The target is a bacterial protein of the UPF0175 family, possibly just one domain of it, and the binder is a 76-residue minibinder built around three helices.

Target sequence: MTVEISDQIINQSGVSGKEILLRAAIALFQEERLTLGQASQLAGLHQFEFQKELAARNIPIHYTEEQFHNDLRTIASIK

Starting binder: SSLVDEFSKALKKLVKIAKKRGEKDVAKRLKSTGVRLLSALAAIEEGDDDFSETTREQVLTIAHVIINNPESLLAQ

Here is the predicted structure of the unmutated complex.
Amino acid sequence: MTVEISDQIINQSGVSGKEILLRAAIALFQEERLTLGQASQLAGLHQFEFQKELAARNIPIHYTEEQFHNDLRTIASIK
Amino acid sequence: SSLVDEFSKALKKLVKIAKKRGEKDVAKRLKSTGVRLLSALAAIEEGDDDFSETTREQVLTIAHVIINNPESLLAQ
Repeated sequence: MTVEISDQIINQSGVSGKEILLRAAIALFQEERLTLGQASQLAGLHQFEFQKELAARNIPIHYTEEQFHNDLRTIASIK
Repeated sequence: SSLVDEFSKALKKLVKIAKKRGEKDVAKRLKSTGVRLLSALAAIEEGDDDFSETTREQVLTIAHVIINNPESLLAQ
């Protein structure tokens, strides 16, 4: 699927196509229409960069202490 | 924040190293775990986390270890 947006509207607003994709990805992620991986792909960003954009906007991902302790075991097992 | 930025850079390097070694399952686990750790670190720096003091200290310790020695996690 492709979406066409007038260059005139974009130039007048000063908003880049990259920023439009980012804002769309964030909105769809918040609405639970896209996973974090899908949203980052739509934004054209590495998942770590997409998470930084969420953090800058105070949009949390759900992350409990139990999940953190599981992640500790994952990190420890990488060796 | 500079700590979140440094951690993000270190995580990217670590994922690249795992991929170059042909360890694709490791790279996948690092990416998913890394996203969650970045979220936790950002919340801690903003004062918005719900973690216990012990868990908060563990997140900060892991972030500093990875920032300072990303390649050492895959040394073997």

The site spans two helical stretches of the target and the loop between them. One stretch presents F48, Q51 and K52, the loop carries I61 and Y63, and the other stretch offers E65, F68, D71, I75 and I78. Every structure and binding outcome here comes from computer modelling, not from measurement. Each variant is made from, and compared with, the best design so far, called the reference.

Problem: The binder's V35, in helix 2, sits against the target's L36, Q47, F48 and Q51, while its L38 rests on target F48. Could you say whether V35L+L38F is favourable for binding?

Solution: No, it is predicted to be unfavourable. L35 loses target L36, and F38 reaches Q51 and K52 as well as F48. Binder K12 also loses its salt bridge to target E49. The larger pair may crowd this patch, though the blame cannot be divided here.

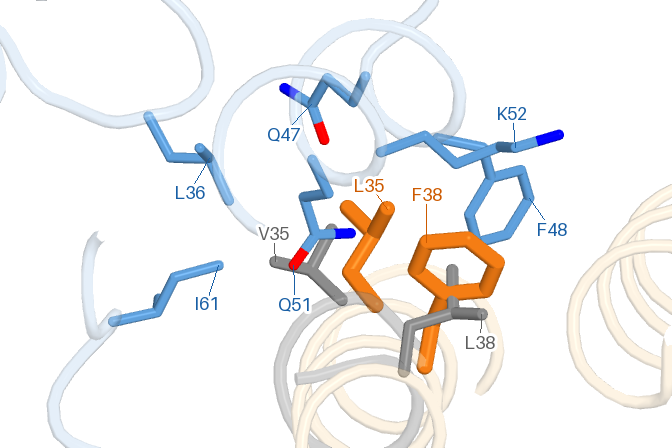
V35L+L38F near target Q47, F48, Q51 and K52, with old side chains gray, new ones orange and target residues blue. Only one of the repeated predictions is pictured each time, with dashes for its possible hydrogen bonds; the text counts only contacts that most of the models share.

Problem: K31, in binder helix 2, only grazes the target's Q47 and F48. True or false: K31T and the reference bind about equally?

Solution: False, the variant is predicted to bind better. T31 settles against both residues, perhaps because a short, branched side chain fits here more snugly than a long, flexible lysine. K31T joins the reference.

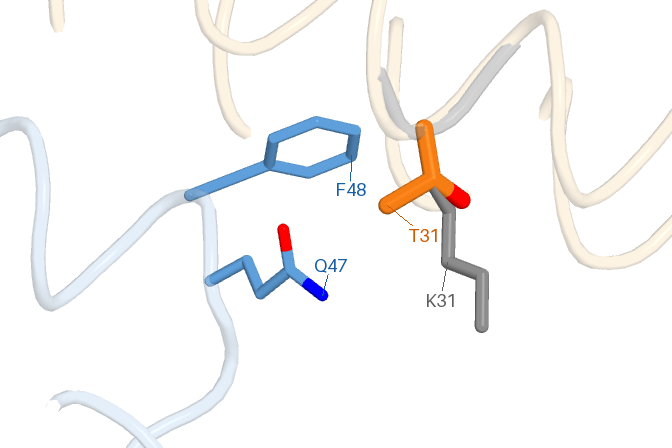
K31T beside target Q47 and F48.

Problem: The binder's F51, in the loop before helix 3, lies on the target's Y63 and E65. Does F51W reduce binding?

Solution: No, predicted binding increases. W51 keeps those partners and adds T64 and F68, although binder I62 trades target F68 and L72 for I75. The broader ring probably covers this surface more fully. F51W is carried forward.

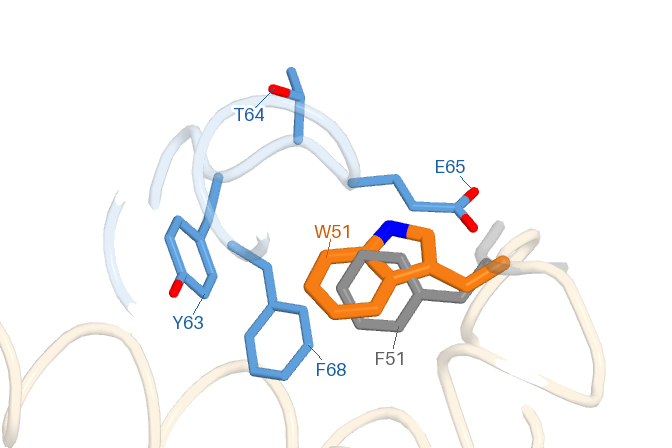
F51W with target Y63, T64, E65 and F68.

Problem: L11, in binder helix 1, leans on the target's F48. Would L11F be a favourable change?

Solution: No, the model finds it unfavourable. F11 still touches only F48, while binder T31 loses target Q47 and binder I62 loses target I75. The ring may nudge the binder out of register without finding anything new.

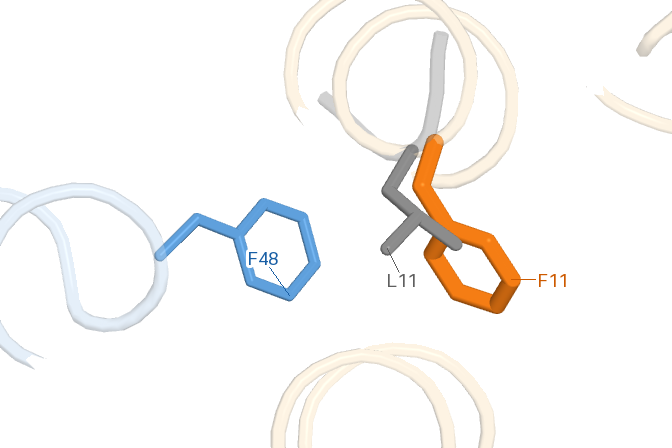
L11F next to target F48.

Problem: R36, in binder helix 2, lies along the target's Y63 and forms a salt bridge with its D71. True or false: R36T binds about as well as the reference?

Solution: False, it is predicted to bind far worse, and the model cannot place it reliably on the target. Threonine is short and uncharged, so it probably replaces neither the packing nor the salt bridge.

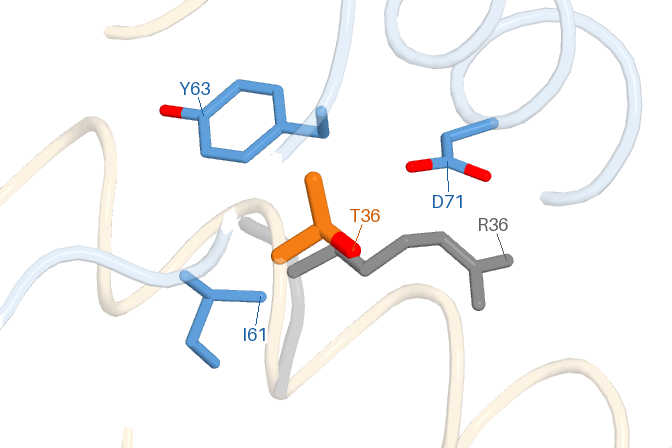
R36T near target I61, Y63 and D71.

Problem: D5, in binder helix 1, makes a salt bridge with target K52, and S39, in helix 2, touches target I61. Does D5E+S39F weaken binding?

Solution: Yes, predicted binding falls sharply. E5 keeps the salt bridge, F39 meets target Q51, L54 and I61, and binder K12 loses target H46. The ring may be too bulky for a space that held serine, but this pair alone cannot establish that.

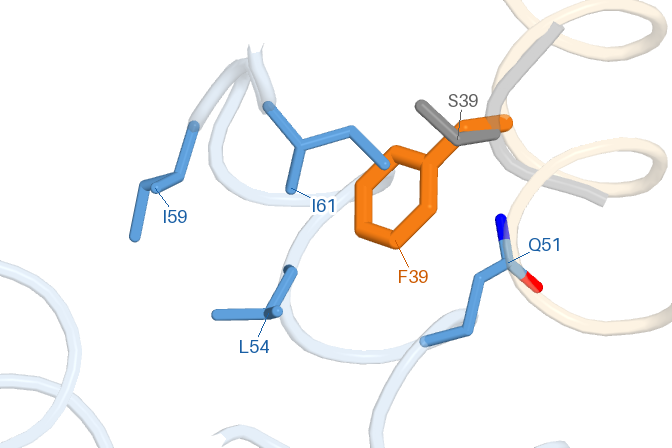
S39F among target Q51, L54, I59 and I61.

Problem: A42, in binder helix 2, is barely within reach of the target's A55. Is A42L favourable?

Solution: No, it is predicted to be strongly unfavourable. L42 does press against A55, but binder V35 loses target Q51. What looks like a gap to fill may be too narrow for leucine, which would then prop the helices apart.

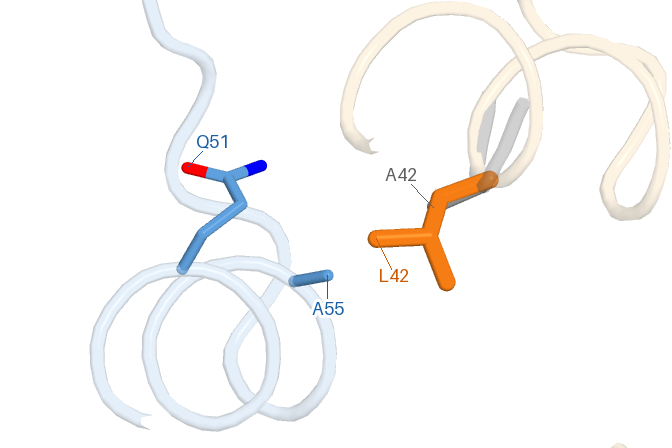
A42L near target Q51 and A55.

Problem: V26, in binder helix 2, brushes the target's I78 in the current reference. True or false: V26M binds about equally well?

Solution: True, the predictions are about equal. M26 makes fuller contact with I78, while binder I62 shifts from target I75 to L72. This edge of the interface seems to accept either hydrophobic side chain, and the reference keeps valine.

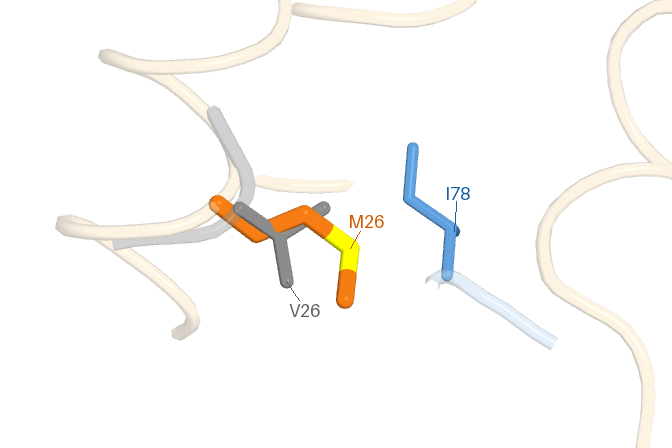
V26M beside target I78.

Problem: Return to the binder's D5 and its salt bridge with target K52. Does D5E on its own reduce binding?

Solution: No, predicted binding holds, and the reference is unchanged. The longer acid still pairs with K52. That points to S39F as the likely source of the loss in D5E+S39F.

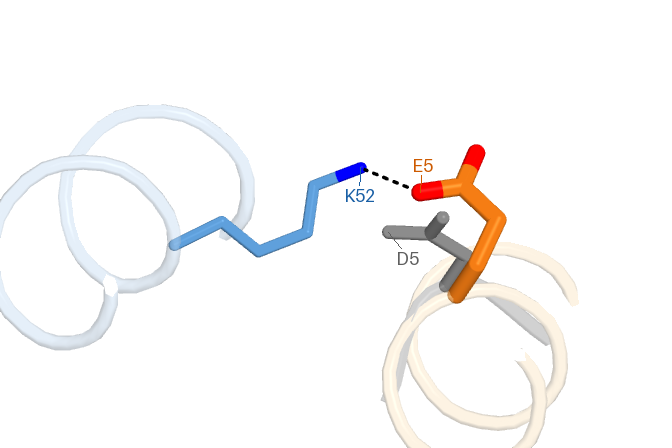
D5E facing target K52.

Problem: The binder's L38 rests on target F48. Is L38F favourable when V35 is left in place?

Solution: No, it is predicted to be much worse, with no trustworthy bound arrangement. A rigid ring probably fits poorly beside F48. That agrees with V35L+L38F, although the milder loss there, on an earlier reference, is unexplained.

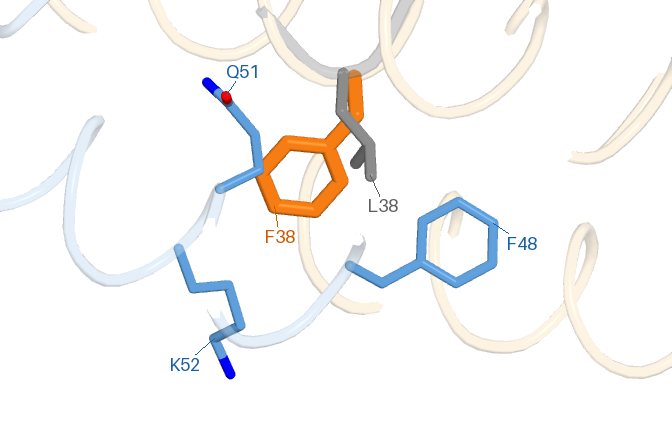
L38F near target F48, Q51 and K52.

Problem: The binder's R36 engages both target Y63 and D71. True or false: R36L and the reference bind about equally?

Solution: False, the variant is predicted to bind worse. L36 preserves the packing on Y63 but cannot form the salt bridge. Its smaller loss compared with threonine suggests that arginine's hydrocarbon stem and charged tip both contribute.

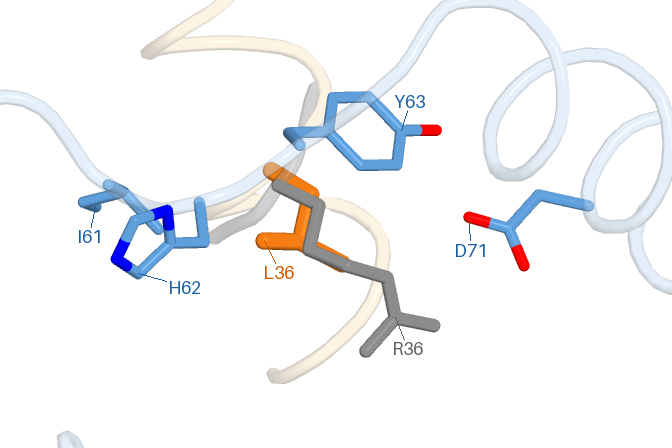
R36L with target I61, H62, Y63 and D71.

Problem: The binder's S39 touches target I61, and its L73, in the tail after helix 3, skims target I75 and K79. Does S39A+L73F reduce binding?

Solution: No, computed binding improves. A39 fits against Q51 and I61, and F73 lies on I75 and K79. Binder L74 also reaches target I78, and binder I62 regains target F68. Alanine may suit a tight, partly nonpolar spot while the ring secures the tail, but neither is tested alone. Both enter the reference.

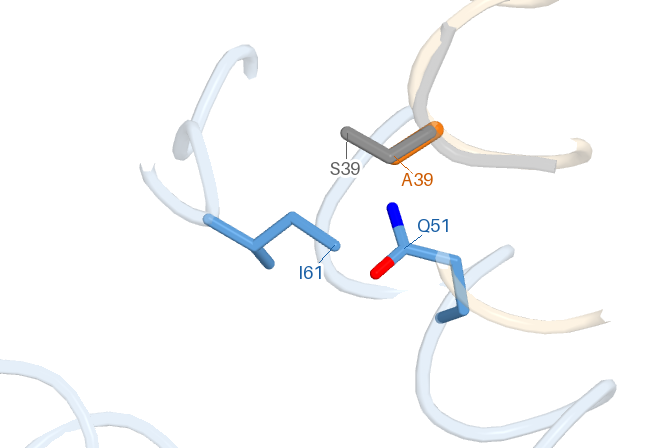
S39A beside target Q51 and I61.

Problem: With the binder's R36 still on target Y63 and paired with D71, would R36E be favourable?

Solution: No, the prediction is far worse, and no dependable complex emerges. Glutamate would put a negative charge near D71, plausibly turning attraction into repulsion.

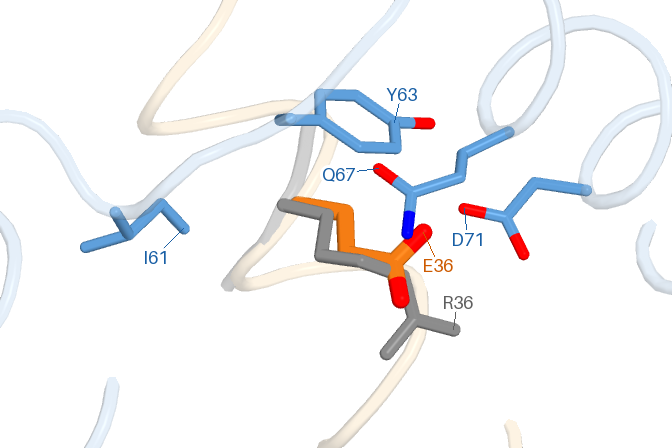
R36E laid onto the reference's pose, with target I61, Y63, Q67 and D71.

Problem: The binder's D5 pairs its charge with target K52. True or false: the uncharged D5N variant binds about as well as the reference?

Solution: True, the model rates them about the same. N5 replaces the salt bridge with a hydrogen bond to K52. Together with D5E, this suggests that a polar partner is enough here. The reference retains D5.

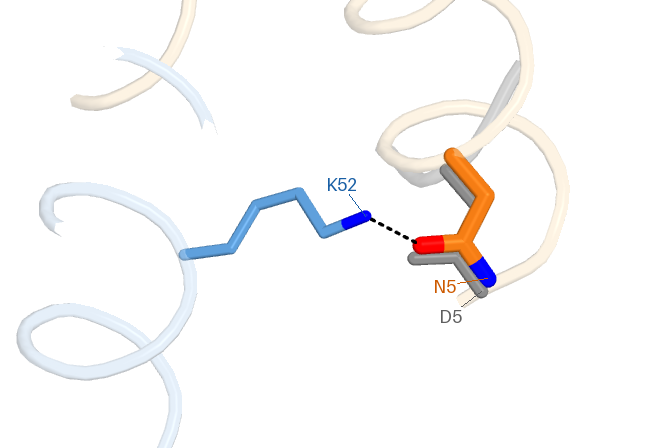
D5N facing target K52.

Problem: S52, in the binder loop before helix 3, hydrogen-bonds to target E65 through both backbone and side chain. Does S52K reduce binding?

Solution: No, binding is expected to hold. K52 keeps the backbone bond, loses the side-chain one and forms no salt bridge with E65. The serine hydroxyl appears dispensable, but with no gain from the change, S52 stays.

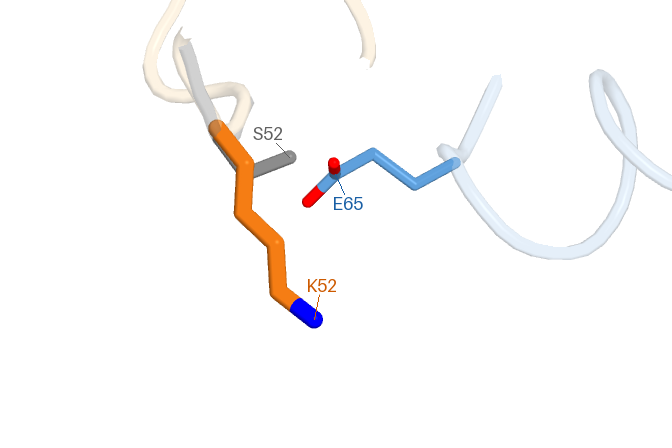
S52K next to target E65.

Problem: The binder's W51 covers target Y63, T64, E65 and F68. Is going back with W51F favourable in the present reference?

Solution: No, it is predicted to be unfavourable. F51 holds on to E65 alone. The reversal supports the idea that tryptophan's larger surface is what helps in this loop.

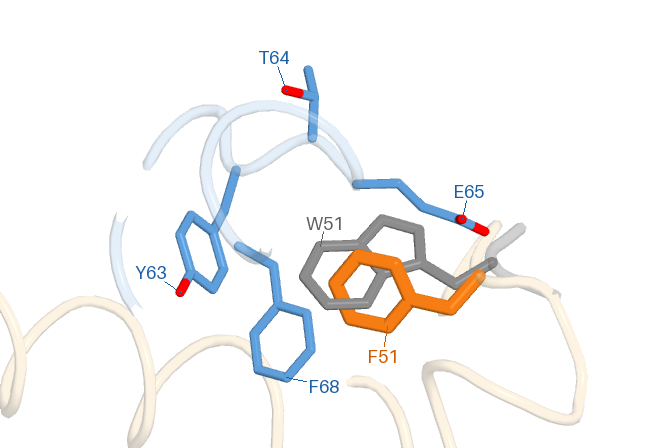
W51F with target Y63, T64, E65 and F68.

Problem: I62, in binder helix 3, nestles against the target's F68 and I75. True or false: I62R and the reference bind about equally?

Solution: False, the variant is predicted to bind far worse. R62 touches target L72 instead, and in the binder's tail F73 loses target K79 and L74 loses target I78. A charged group is probably unwelcome on this hydrophobic face, and the disturbance seems to spread to the tail.

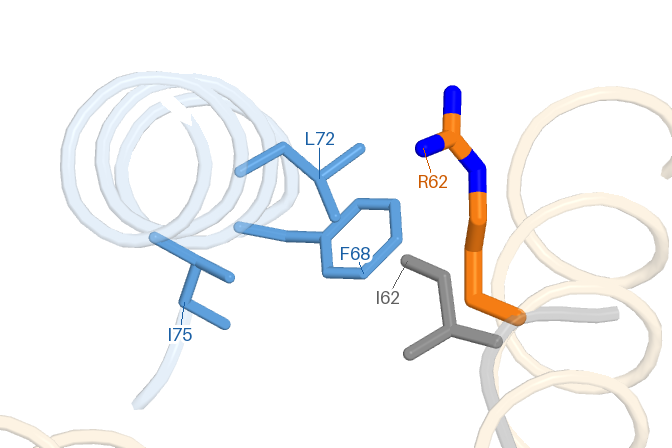
I62R among target F68, L72 and I75.

The best design overall is K31T+F51W+S39A+L73F. It is predicted to bind far better than the starting binder, and its interface is modelled with confidence.

Final binder: SSLVDEFSKALKKLVKIAKKRGEKDVAKRLTSTGVRLLAALAAIEEGDDDWSETTREQVLTIAHVIINNPESFLAQ

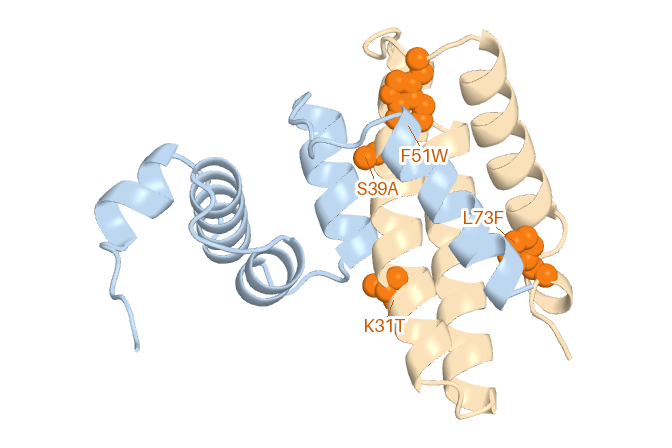
The final complex, with the target pale blue, the binder pale orange and the side chains that differ from the start as orange spheres.

What does this target want from a binder? Around target F48, the predictions favour modest aliphatic side chains at binder positions 11, 35 and 38, with threonine at 31 against Q47. They favour small residues at 39 and 42, where the binder passes close to target Q51, I61 and A55. Phenylalanine at 11, 38 or 39 and leucine at 42 are best avoided, even where they add contacts.

On the other half of the site, the predictions favour arginine at binder position 36 to span target Y63 and D71, tryptophan at 51 to cover Y63, T64, E65 and F68, and hydrophobic isoleucine at 62 against F68 and I75. Phenylalanine at 73 is favoured as tested, together with alanine at 39. Binder positions 5, 26 and 52 tolerate the alternatives tried, whereas giving up the arginine at 36 or placing one at 62 is predicted to weaken binding.